# Substitutions in a minibinder against a PhnG family protein

The starting design is a 65-residue minibinder that lays its first helix against two target helices and pairs its second strand with a target strand. The target is a phosphonate metabolism PhnG family protein from Actinomycetes.

Target: MTPEARMEALASACGDTLEQLADQILACAGVAVAVIAGPESVSAPVRVPVPGPGDTTVVLGHVALTRCTVELGGVRGDGVRAGYDPTGAVAAAICDAEAARQGSLAGRVDELYRKSRQDKAARDRERANTVAMTRMEQP

Starting design: NRRFMSLARLIVLLLEVIKFLARRGFSAEEIEEILEEIAKELSGEDFEFEYDGPYYSIKFSPKPR

Binder R3, S6, L7 and R9 make polar contacts with the acidic target residues E19 and D23. Binder A8, I11, V12 and L15 cover a largely nonpolar surface, while I58 and F60 form backbone hydrogen bonds with target V35 and V33. All structures and binding outcomes here are computed predictions, not measurements.

## Round 1: K59R

Problem: Does K59R, exchanging positive side chains on the binder's second strand, matter?

Solution: Predicted affinity holds about steady. Arginine lies against target A32 and A34 just as lysine does, and the start remains the running best.

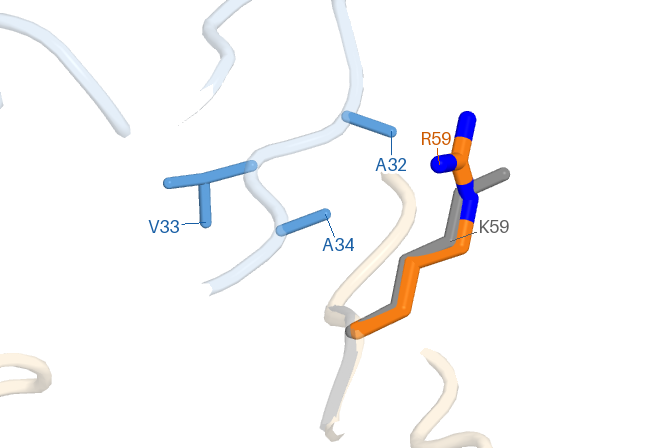
K59R beside target A32, V33 and A34, with the old side chain gray, the new orange and the target blue. Each close-up shows one of several predicted models, with close polar atoms joined by dashes; the description keeps to bonds found in a majority of the models.

## Round 2: S6K

Problem: What does S6K do in the loop before the binder's first helix?

Solution: Predicted affinity falls sharply. Serine hydrogen-bonds to target E19, whereas the lysine variant cannot be placed reliably. The site may need a small residue more than a complementary charge.

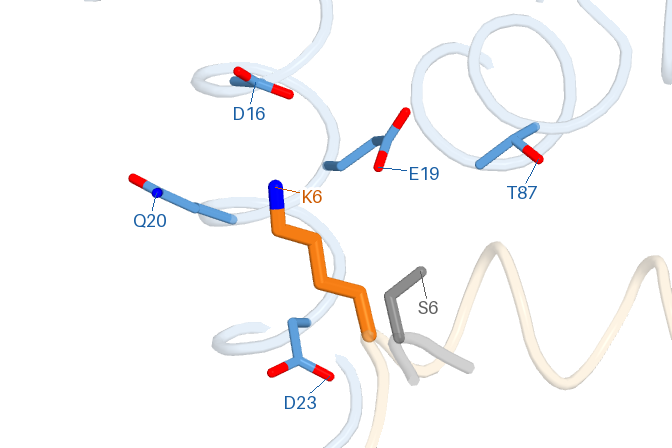
S6K near target E19, D23 and T87.

## Round 3: K59N

Problem: How does the shorter, neutral side chain of K59N fare?

Solution: It is predicted to weaken binding. Asparagine touches target A32 but no longer A34, and binder R9 loses its salt bridge to target E19. Length, charge or both may matter.

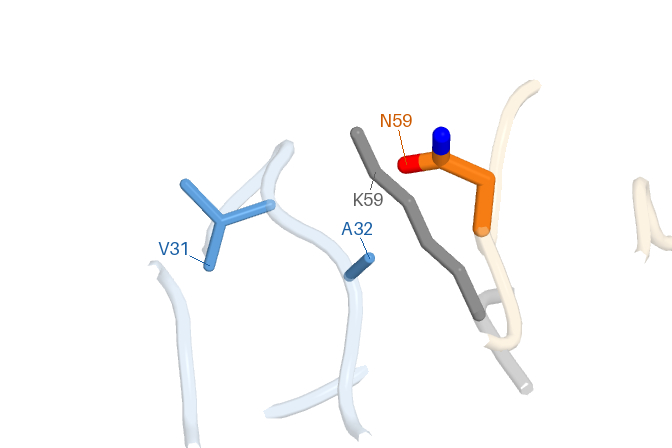
K59N near target V31 and A32, with the old binder laid onto the new pose.

## Round 4: F60M

Problem: What follows when F60M trades a ring for a flexible chain on the pairing strand?

Solution: Predicted affinity rises, and F60M joins the running best. Methionine keeps the backbone bond to target V33 and also nestles against it, perhaps because it can bend to fit. Several helix contacts shift too.

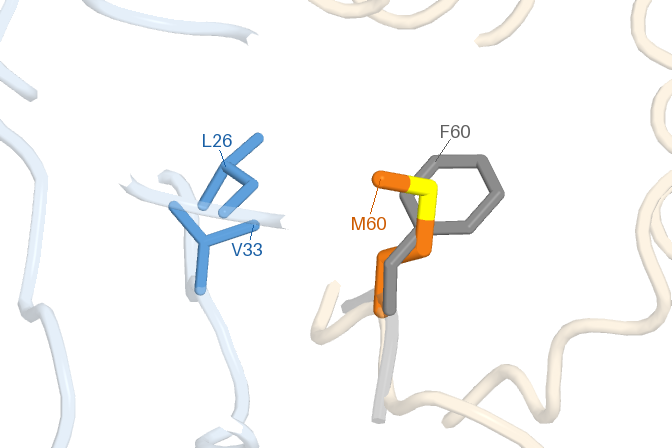
F60M beside target L26 and V33.

## Round 5: I11V and K59Y

Problem: How do I11V in the helix and K59Y in the strand combine?

Solution: The pair is far inferior by the score. Previously I11 meets target V90, and K59 target A32 and A34. The variant has no dependable pose, and the two effects cannot be separated here.

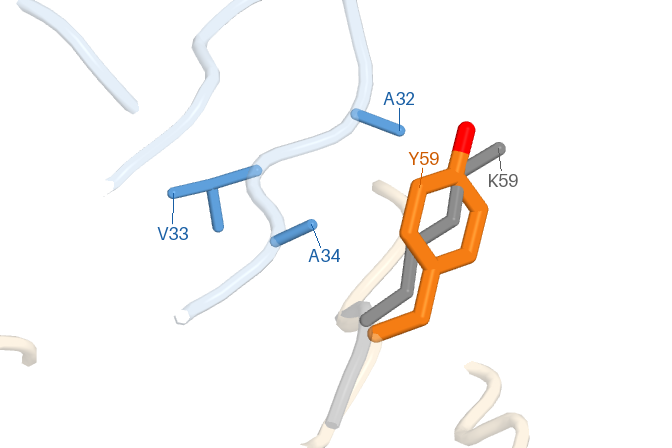
K59Y beside target A32, V33 and A34.

## Round 6: L7V and A8G

Problem: What if L7V and A8G trim the start of the binder's helix?

Solution: Predicted affinity falls. Valine retains leucine's contacts with target D23 and L26, but glycine only grazes the surface where alanine rests on target V90 and A91. Lost packing or glycine's flexibility could contribute.

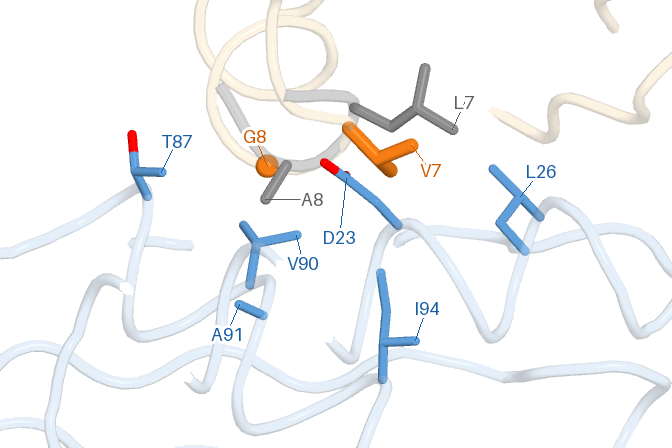
L7V and A8G among target D23, L26, V90 and A91.

## Round 7: K59Y

Problem: What does K59Y do alone?

Solution: It is inferior by the score. Tyrosine keeps target A34 but gives up A32, which binder S61 now meets. The loss is smaller than in round 5, suggesting that I11V adds harm there.

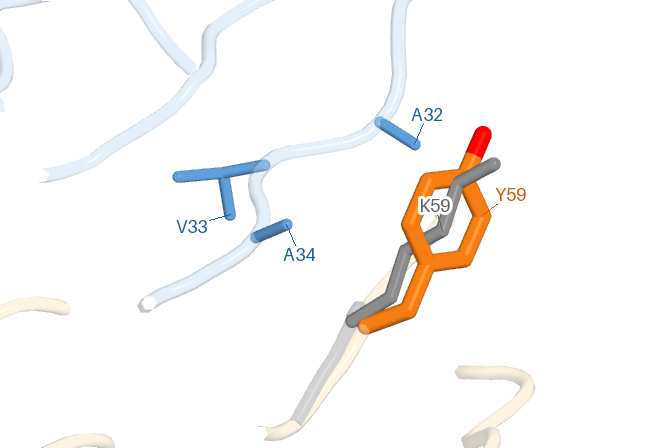
K59Y with target A32, V33 and A34.

## Round 8: I58S and M60I

Problem: How does the pairing strand respond to I58S with M60I?

Solution: Predicted affinity falls steeply. The backbone bonds to target V35 and V33 survive, but isoleucine lacks methionine's packing against V33. Serine also removes nonpolar bulk, so either substitution could be responsible.

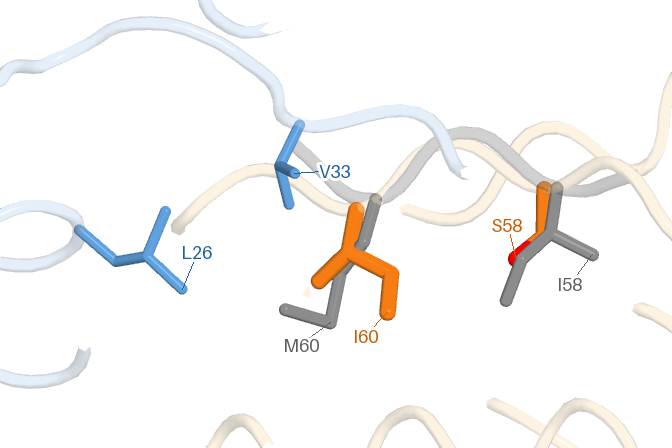
M60I and I58S with target L26 and V33.

## Round 9: V12N

Problem: What comes of placing an amide in the helix with V12N?

Solution: The substitution is predicted to weaken binding. Both residues touch target P86, so the cost may lie in shielding a polar group from water without a hydrogen-bond partner.

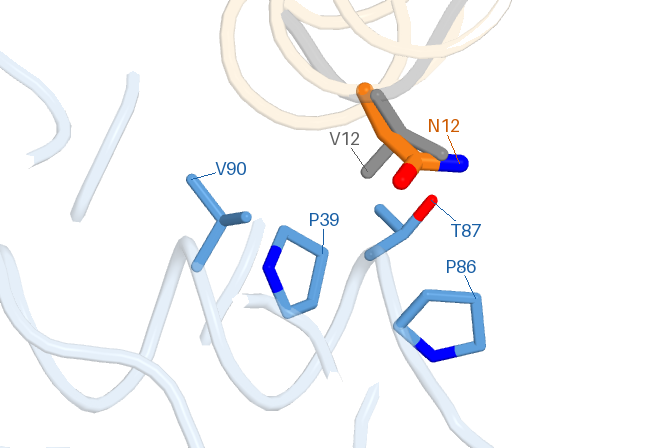
V12N near target P39, P86, T87 and V90.

## Round 10: A8V and R9K

Problem: What happens with A8V and R9K, neighbors on the binder's helix?

Solution: Predicted affinity rises, and both enter the running best. Valine keeps target V90 and A91, adds A22 and T87, and gains a backbone hydrogen bond to D23. Where arginine only brushes target T87, lysine forms a salt bridge with target E19. Fuller packing and charge pairing may both help, though neither is isolated.

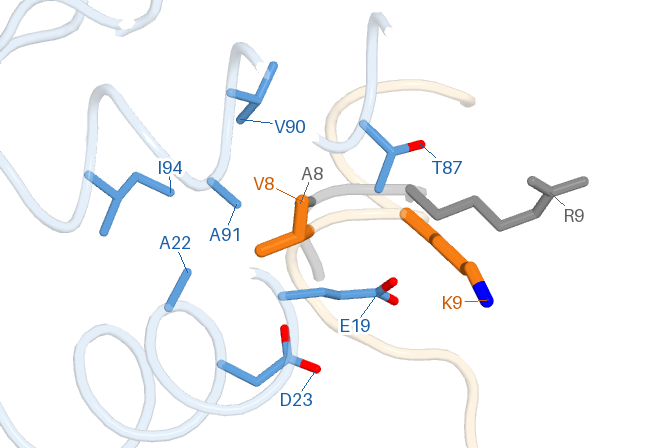
A8V and R9K among target E19, A22, D23, T87 and V90.

## Round 11: L7Y

Problem: How does L7Y, an aromatic ring at the start of the helix, compare?

Solution: It is inferior by the score. Tyrosine keeps target L26 and adds packing against D23 and A27, but the binder's strand loses contacts with target V33 and G30. The ring may nudge it aside.

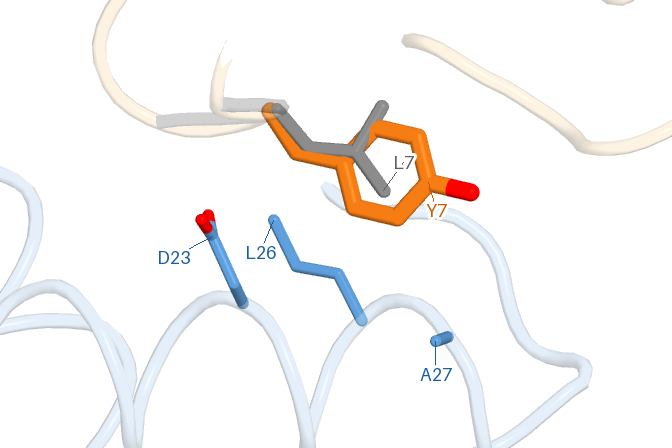
L7Y beside target D23, L26 and A27.

## Round 12: I11V and E48D

Problem: What results from shortening two side chains, with I11V in the helix and E48D in the first strand?

Solution: Predicted affinity falls. Isoleucine lightly touches target L26, V33, V35, V90 and I94, while valine skims only V35. Position 48 makes no lasting target contact either way, so I11V is the likelier, though unproven, cause.

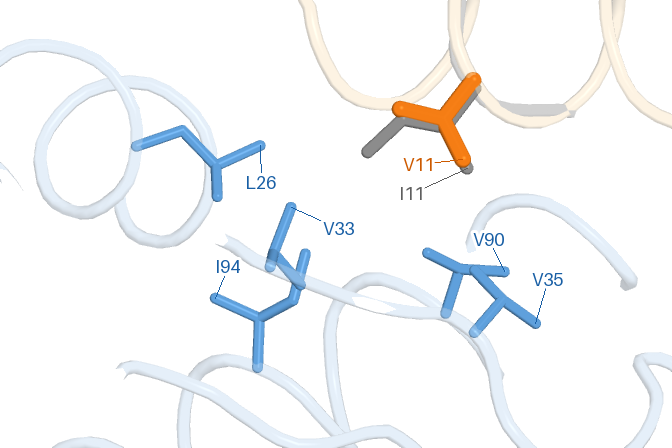
I11V among target L26, V33, V35, V90 and I94.

## Round 13: P62F

Problem: What does P62F do at the end of the pairing strand?

Solution: It is predicted to weaken binding greatly. Proline sits against the target loop at G30 and V31, whereas phenylalanine meets target L26 instead. The compact proline probably fits that loop better.

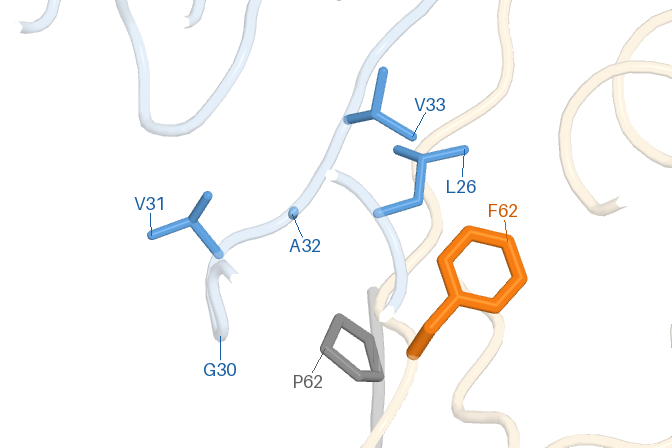
P62F near target L26, G30 and V31.

## Round 14: K59M

Problem: What if K59M keeps a long side chain but drops the charge?

Solution: Predicted affinity falls. Packing against target A32 and A34 persists, so contacts do not explain it. Since only arginine matches lysine among the replacements, positive charge may matter.

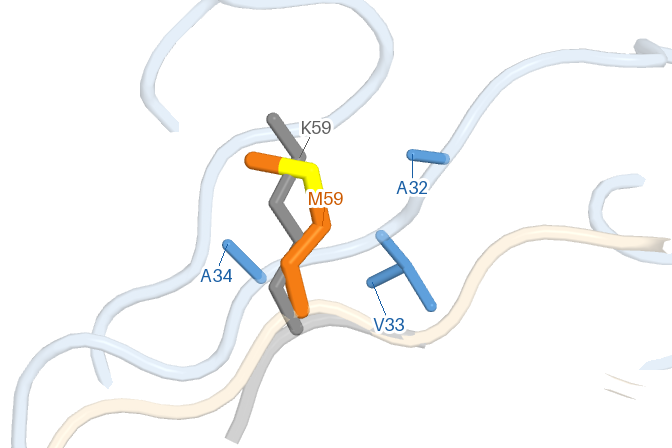
K59M beside target A32, V33 and A34.

## Round 15: L15I

Problem: Does moving a side-chain branch in the helix with L15I make a difference?

Solution: The variant is inferior by the score. Isoleucine keeps target V35 and adds P39, while binder P62 loses target G30. A gain in one place may carry a cost in another.

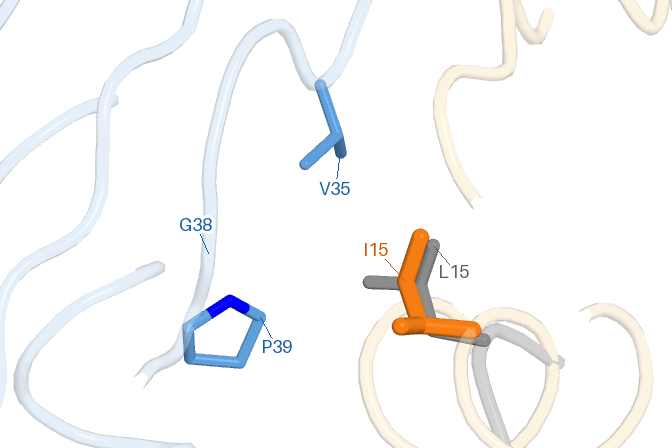
L15I near target V35, G38 and P39.

## Round 16: L13Y and P62K

Problem: How do L13Y in the helix and P62K in the strand fare together?

Solution: They are predicted to weaken binding. Neither residue at position 13 holds a target contact, and lysine gives up proline's hold on target G30 and V31. That points toward P62K without isolating it.

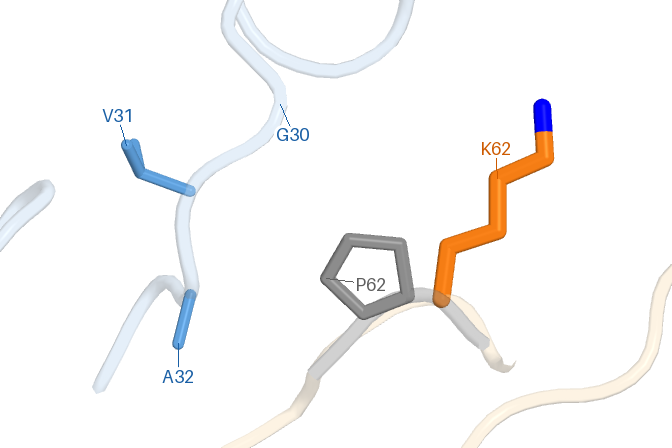
P62K near target G30, V31 and A32.

## Round 17: L7M

Problem: What does the unbranched chain of L7M bring to the helix?

Solution: Predicted affinity falls. The backbone bond to target D23 remains, but packing against target L26 disappears. With tyrosine also losing, leucine's particular shape seems to matter.

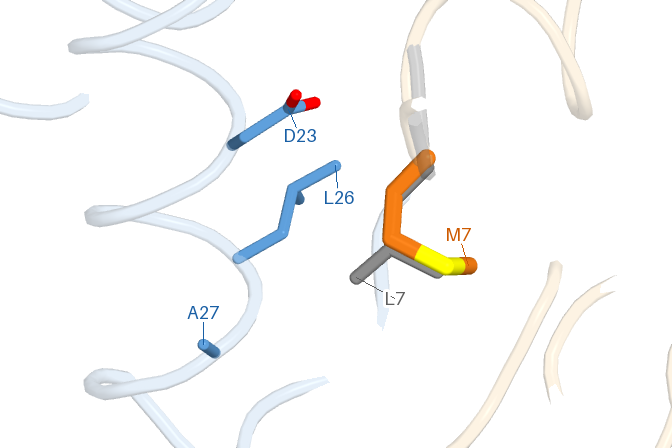
L7M beside target D23, L26 and A27.

## Round 18: V8T and I58Y

Problem: What follows from V8T in the helix and I58Y in the strand?

Solution: Predicted affinity is about unchanged, and the running best stands. Threonine loses target A22 but adds a hydrogen bond to D23. Tyrosine keeps the backbone bond to target V35 and adds packing there. The effects may be small or may cancel.

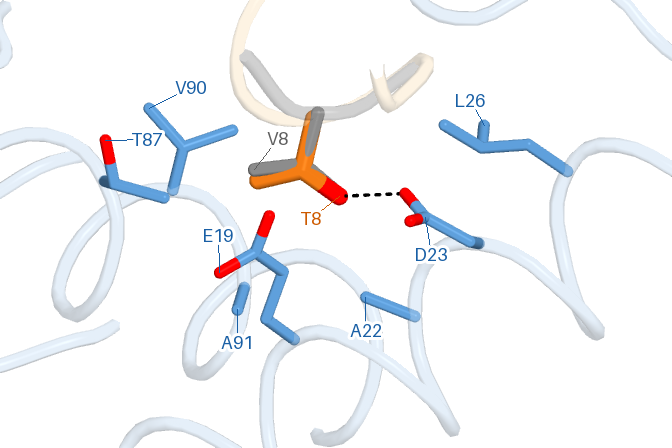
V8T among target A22, D23, T87 and V90.

## The overall best design

The design from round 10, carrying A8V, R9K and F60M, is far superior to the start by the score.

Final design: NRRFMSLVKLIVLLLEVIKFLARRGFSAEEIEEILEEIAKELSGEDFEFEYDGPYYSIKMSPKPR

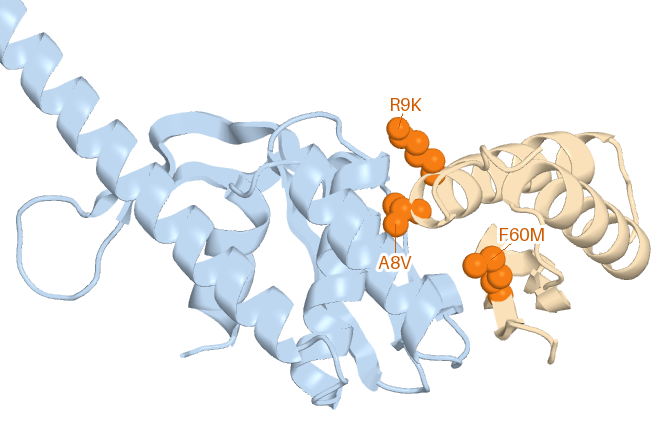
The final complex, with the target pale blue, the binder pale orange and the A8V, R9K and F60M side chains as orange spheres.

## What this target wants

At the target's acidic E19 and D23, the predictions favor a small hydrogen-bonding S6 and a salt-bridging K9 on the binder. Along the binder's helix they favor aliphatic side chains of particular shapes: L7 against target L26, V8 and V12 around target V90, L15 against target V35, and I11 between them.

On the binder's strand, they favor backbone pairing through positions 58 and 60, with flexible methionine at 60 and probably a bulky residue at 58. Position 59 does best with lysine or arginine, and 62 with proline against the target loop.

The predictions argue against lysine at binder position 6, tyrosine or methionine at 7, asparagine at 12, isoleucine at 15, neutral residues at 59 and replacing P62. Shrinking positions 8, 11 or 58 also looks unfavorable, although that evidence comes only from paired substitutions.